# Substitutions in a nanobody against Sporosarcina ubiquitin

The starting design was a nanobody (VHH) that sat across a strand and a helix of ubiquitin from Sporosarcina. Every structure and binding change described here was computed, and none was measured.

Target sequence (possibly one domain of the protein): MYVEVTIDVKKYGAEEFDLRLSDLHTLKKLIDIAWQVRSISEKQREGHWIRVVNKNKAYPGYLTLAECGITTGDRVEVM

Starting design: QVQLQESGGGLVQAGGSLRLSCAASGNISSDDLMGWYRQAPGKEREFVAAIEGEDTLSYADSVKGRFTISRDNAKNTVYLQMNSLKPEDTAVYYCASLTNGYWGQGTQVTVSS

Co-folded model of the target and the binder:
Amino acid sequence: MYVEVTIDVKKYGAEEFDLRLSDLHTLKKLIDIAWQVRSISEKQREGHWIRVVNKNKAYPGYLTLAECGITTGDRVEVM
Amino acid sequence: QVQLQESGGGLVQAGGSLRLSCAASGNISSDDLMGWYRQAPGKEREFVAAIEGEDTLSYADSVKGRFTISRDNAKNTVYLQMNSLKPEDTAVYYCASLTNGYWGQGTQVTVSS
């Protein structure tokens, strides 16, 4: 299933953006895309954790968006 | 060695449409993250849109709903369909292979009021 989410990378000094992708992708993949799109030079943190803002719950990068229950309209913060 | 060649730029009136093409040569995988960026005079380059594979898509807020990025893997080409163009869309548009760090030379888009 395809979902559209807002990616918050403010901790890394970059503007947020929307991303539409298959929910079968891992959170690590989502972070990799953010780094490329926003040209972030800082290294990704170990574990590649994502916080789902509206749920206030964090998940490690090896999980898929589907496993985390991430759906269209969700806001995710790269930790 | 990979080269990216943009085409399809030009002068168009506000409300009009243009379709940009980015033809890639060499070793570009269909799984590479490809993007469009633009730079207006006196401004920093800004993100416009990105695509990976067929359906991993991202758009800047300022173009969402008006621009559509797509790709034709058989032709090794990425497209940017630009509808409802505004004068603030005036810029040089650059195609990029973000995975590999390659950039095209740019194509000018000018939107007159």

Residues are numbered sequentially along each chain, not by an antibody scheme. The binder's CDR2 ran along the target strand, where L57 shared a backbone hydrogen bond with target R20 and S58 bonded to the backbone of target D18. Binder D55 hydrogen-bonded to target Y2. At the helix, binder L33 and L98 rested on target Q36, while framework residues Y37 and F47 met target V37. Salt bridges joined binder E52 to target K29, and binder K64 to target E4 and D18.

Each mutant was built on and compared with the template, meaning the best design up to that point.

## 1. L57N

Binder L57, in CDR2, lay against target R20 and paired with its backbone. Binding-wise, the L57N mutant was predicted to be impaired. It could not be placed reliably on the target, so its contacts were unknown. Asparagine may have been a poor partner for the nonpolar stem of the arginine. The starting design remained the template.

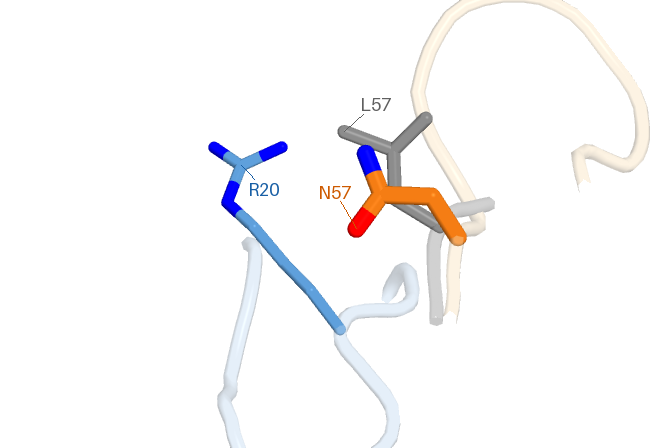
L57N beside target R20, with the old side chain in gray, the new one in orange and target residues in blue. The close-ups each come from a single predicted structure, whose polar contacts are dashed; a bond that most other predictions lack is treated as absent in the text.

## 2. Y59A

Consider Y59A, at a CDR2 tyrosine that only grazed target D18. Relative to the template, predicted affinity was lowered, and the substitution was dropped. No dependable complex emerged. The tyrosine's slight contact did not explain the loss, though its bulk may have supported the local structure.

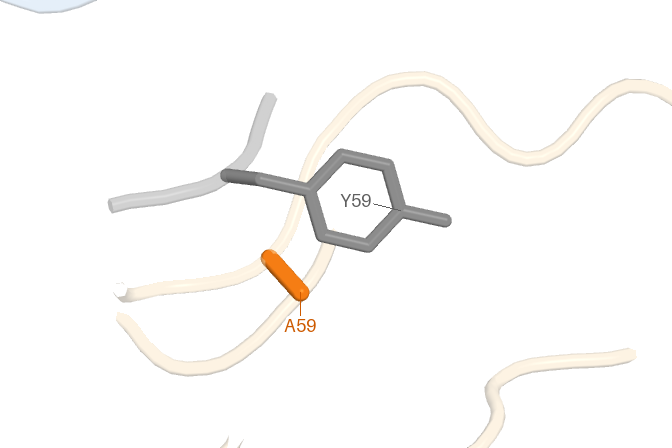
Y59A, with no target residue near enough to be drawn.

## 3. T56Y

Binder T56, also in CDR2, rested on target L21. For modelled binding to the target, T56Y was harmful, and the template stood. The mutant's position on the target was uncertain. One possibility was that a large ring did not fit the space that held threonine.

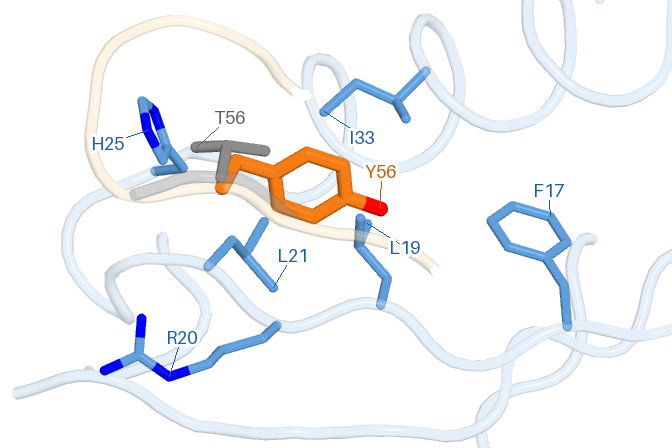
T56Y laid onto the earlier design's pose, among target F17, L19, R20, L21, H25 and I33.

## 4. L33F/D55G/Y59W

The change was L33F/D55G/Y59W. In the template, CDR1 residue L33 touched target Q36, D55 bonded to target Y2 and R20, and Y59 grazed target D18. The binder's predicted hold became far tighter, and this mutant became the template.

F33 reached target I33, Q36 and V37, while G55 kept only the backbone bond to R20. W59 spread over target E4, D18, L19 and R20, hydrogen-bonding to D18 and also pairing with its backbone. Elsewhere, binder F47 gained contact with target R38, and S58 lost its bond to target D18. The broad indole ring was a plausible source of the gain, but this mutant alone could not separate the substitutions.

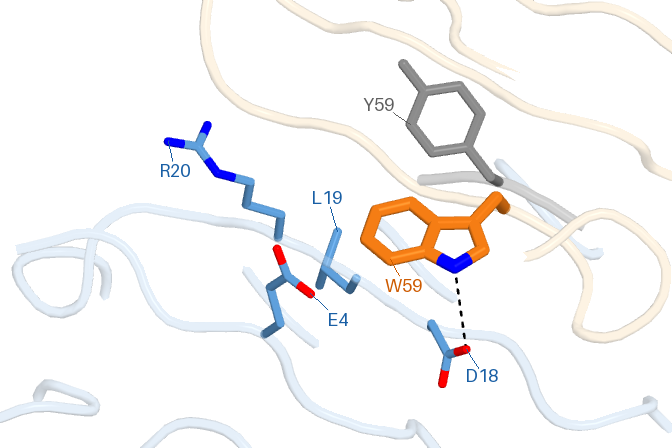
Y59W with target E4, D18, L19 and R20.

## 5. G55D/S58A/W59Y

Binder G55 had a backbone bond to target R20, S58 touched target F17 and L19, and W59 covered the patch around target D18. Binding-wise, the G55D/S58A/W59Y mutant was predicted to be severely impaired and was set aside. Without a trustworthy bound structure, the loss could not be assigned to one substitution, although removal of the indole was a candidate.

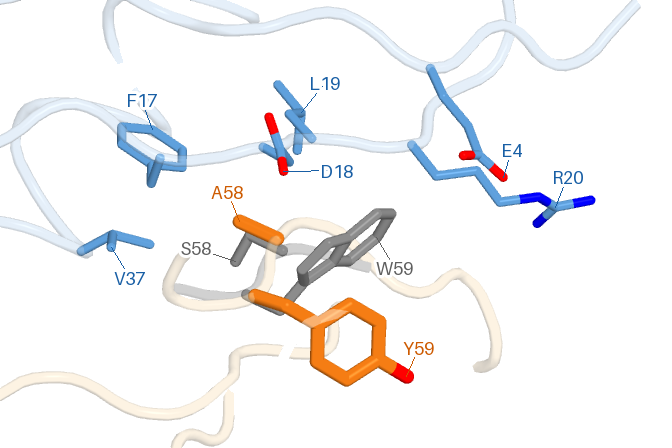
W59Y and S58A laid onto the earlier design's pose, with target E4, F17, D18, L19, R20 and V37.

## 6. G55D

Consider G55D alone, at a glycine that met target R20 through its backbone. Relative to the template, computed affinity was greatly raised. The restored aspartate kept that bond and again leaned on and hydrogen-bonded to target Y2, while binder W59 lost contact with target L19. Recovering the Y2 contact, perhaps with a less flexible loop, probably accounted for the gain. The template now carried L33F/Y59W.

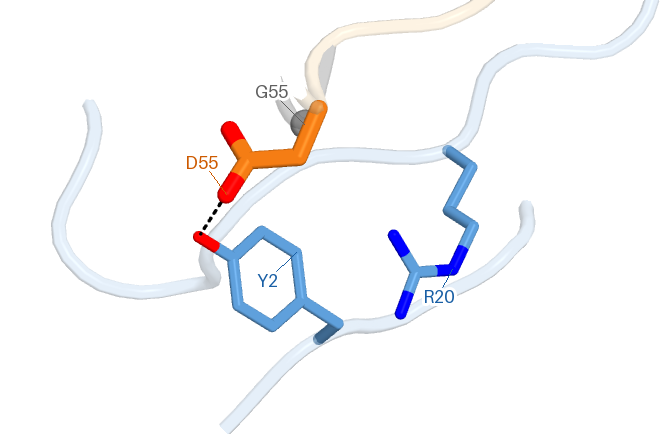
G55D with target Y2 and R20.

## 7. S58A

Binder S58 sat against target F17 and L19. For predicted binding, S58A was beneficial, and it was carried forward. A58 touched only F17. The serine had already lost its bond to target D18, so removing a hydroxyl from nonpolar surroundings may have helped. This new template differed from mutant 5 only at position 59, which pointed to W59Y as the cause of that earlier loss.

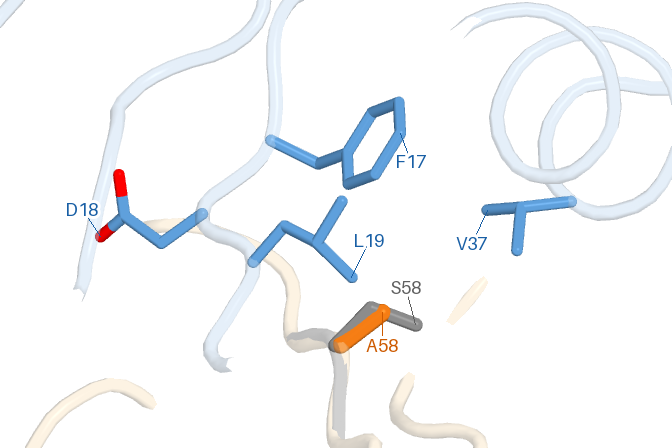
S58A with target F17, D18, L19 and V37.

## 8. W59S

The change was W59S, at the tryptophan that covered target E4, D18 and R20. The modelled hold on the target became far looser, so W59 stayed. Serine retained only the backbone pairing with D18. Binder K64 gained contact with target D18, and binder D61 came near the similarly charged target E16. Backbone pairing apparently could not make up for the missing ring.

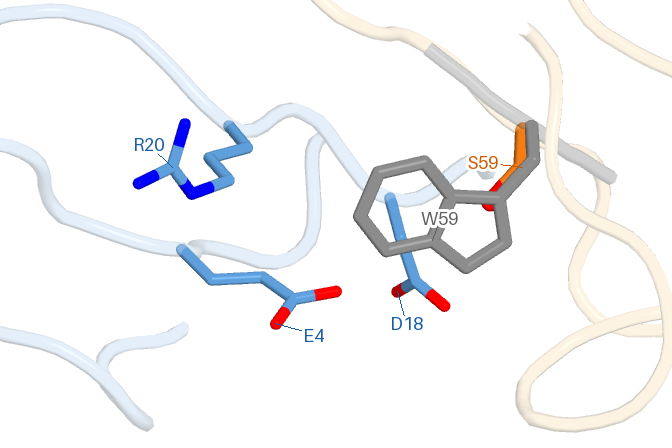
W59S with target E4, D18 and R20.

## 9. F33L

Binder F33 lay on the helix against target I33, Q36 and V37. Binding-wise, the F33L mutant was predicted to be improved. The restored leucine touched only Q36, so the contacts did not explain the gain. The rigid phenyl ring may have fitted less comfortably. The reversion was kept, leaving S58A/Y59W as the template.

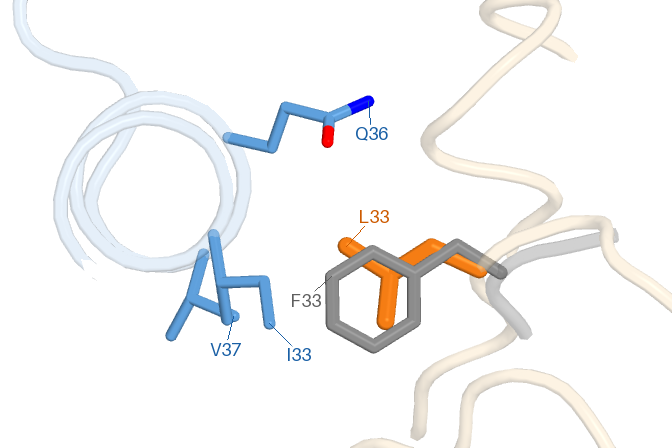
F33L with target I33, Q36 and V37.

## 10. T56E/W59N/T99N

Consider T56E/W59N/T99N. Binder T56 now only brushed target L19, R20, L21, H25 and I33, W59 covered target E4, D18 and R20, and T99 in CDR3 skimmed target Q36. Relative to the template, expected affinity was sharply lowered, and nothing was kept. The mutant had no reliable placement. Loss of the tryptophan was a likely contributor, given W59S, but the other substitutions may have added to the cost.

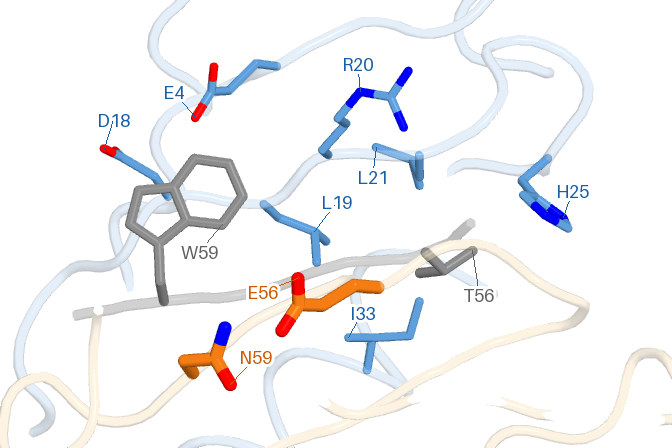
W59N and T56E with target E4, D18, L19, R20, L21, H25 and I33.

## 11. A58I

The methyl group of binder A58 rested on target F17. For computed binding, A58I was harmful, and alanine stayed. Isoleucine reached target F17, L19 and I33, while binder T56 and W59 gained contact with target L21 and L19, respectively. The wider contact did not help, possibly because a branched side chain crowded the spot where strand and helix met.

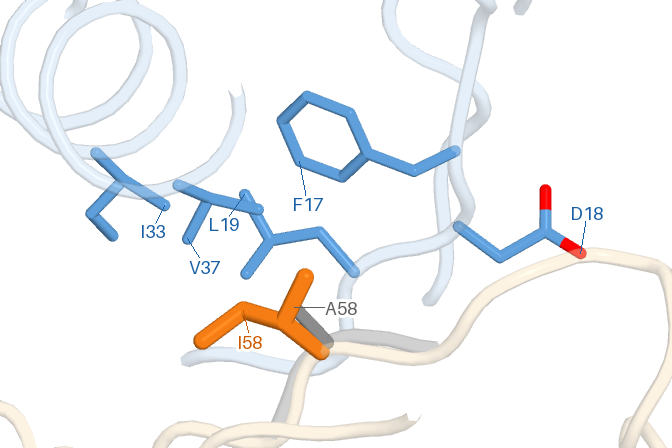
A58I with target F17, D18, L19, I33 and V37.

## 12. A58G

The change was A58G, which removed the methyl group facing target F17. The predicted hold became far looser, and the template was retained. No convincing bound arrangement was found. Glycine probably gave up a nonpolar contact and made the backbone more flexible. Together with serine and isoleucine, it suggested that the site suited a small nonpolar side chain.

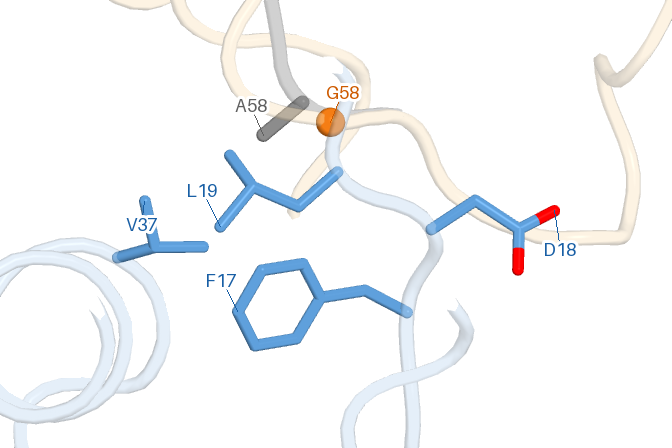
A58G laid onto the earlier design's pose, with target F17, D18, L19 and V37.

## 13. L33Y/T56I/L57V

Binder L33 touched target Q36, T56 sat loosely near target L21 and H25, and L57 lay along target R20. Binding-wise, the L33Y/T56I/L57V mutant was modelled as impaired and was not kept.

Y33 hydrogen-bonded to target K29 and touched target I33 and Q36. I56 met target L21 and H25, and W59 regained target L19. V57 preserved the backbone bond to R20 but lost the side-chain contact. That loss may have mattered, as may the ring at binder position 33, but no substitution was isolated.

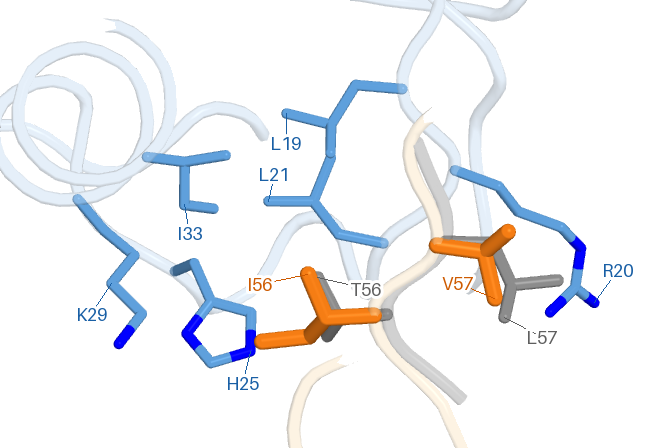
T56I and L57V with target L19, R20, L21, H25, K29 and I33.

## 14. W59I

Consider W59I, again at the tryptophan spanning target E4, D18 and R20. Relative to the template, predicted affinity was greatly lowered, and W59 was retained. Like serine, isoleucine kept only the backbone pairing with D18. Hydrophobicity alone seemed insufficient on this charged patch, which probably favored the reach, flat face and hydrogen-bond donor of the indole.

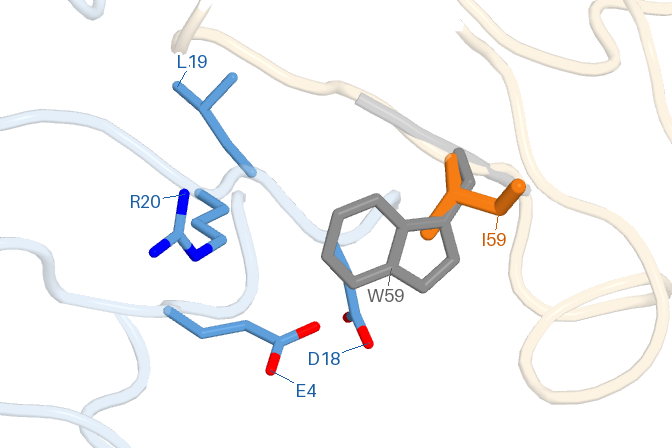
W59I with target E4, D18, L19 and R20.

## 15. T56E

Binder T56 made only glancing contact with target L21, H25 and their neighbors. For predicted binding, T56E alone was harmful, so threonine stayed. Glutamate pressed against L21 and H25 and hydrogen-bonded to H25 and the backbone of target S22, but binder D55 lost its bond to target Y2. The new bonds may not have repaid the cost of fitting a longer, charged side chain next to D55.

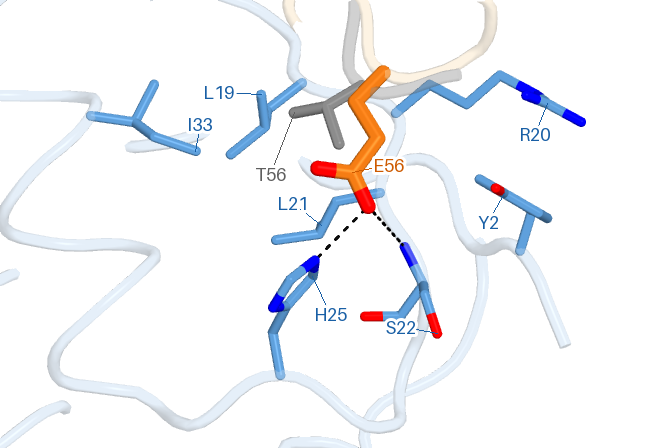
T56E with target Y2, L19, R20, L21, S22, H25 and I33.

## 16. D55N

The change was D55N, at the aspartate that touched and hydrogen-bonded to target Y2. The computed hold was neither appreciably tighter nor looser, and the template kept D55. Asparagine still lay against Y2 but made no hydrogen bond to it. Since glycine had fared much worse than aspartate, having a side chain here probably mattered more than its charge or that bond.

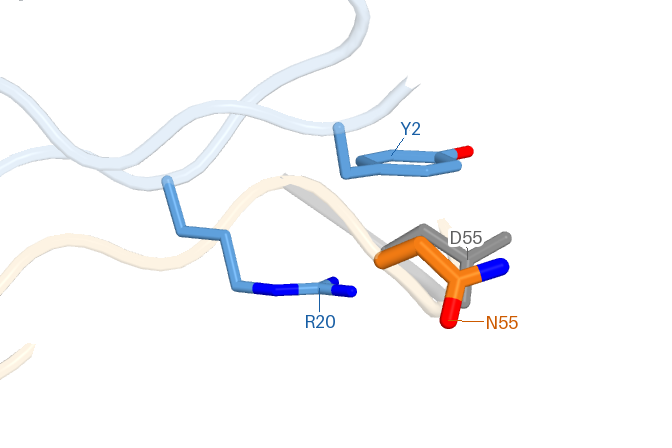
D55N with target Y2 and R20.

## The final design and what the target favors

The best design was mutant 9, which differed from the start by S58A/Y59W. It was predicted to bind far better than the starting design, and its interface was modelled with confidence.

Final sequence: QVQLQESGGGLVQAGGSLRLSCAASGNISSDDLMGWYRQAPGKEREFVAAIEGEDTLAWADSVKGRFTISRDNAKNTVYLQMNSLKPEDTAVYYCASLTNGYWGQGTQVTVSS

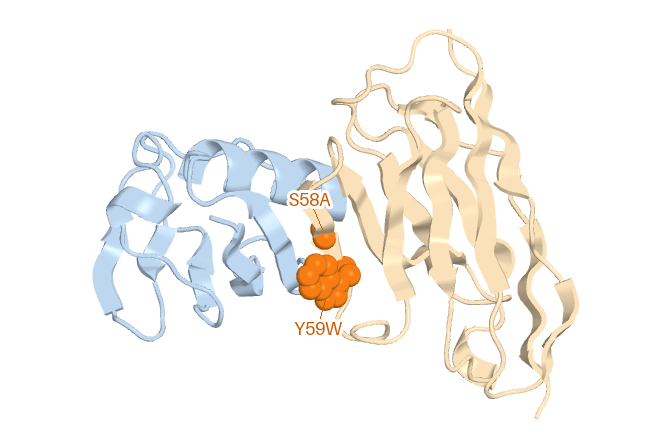
The whole final complex, with the target in pale blue, the binder in pale orange and the side chains that differ from the start as orange spheres.

The predictions favored a binder whose CDR2 paired with the target strand through the backbones of positions 57 and 59. The clearest preference was for tryptophan at 59, lying over target E4, D18 and R20. Alanine suited position 58 against target F17, and leucine suited 57 along target R20. Position 56 did best with a compact threonine, while 55 accepted aspartate or asparagine against target Y2.

At the helix, leucine was favored over phenylalanine at binder position 33. Binder Y37, F47 and L98 met target V37, and binder E52 and K64 formed salt bridges with target K29 and D18, respectively. These supporting residues were never varied, nor was binder D61, which remained near the like charge of target D18.

The predictions argued against smaller residues at 59, glycine at 55 or 58, a shorter side chain at 57, and added bulk at 56 or 58. Extra contacts were an unreliable guide, since larger side chains at 33, 56 and 58 touched more of the target yet were predicted to bind less well.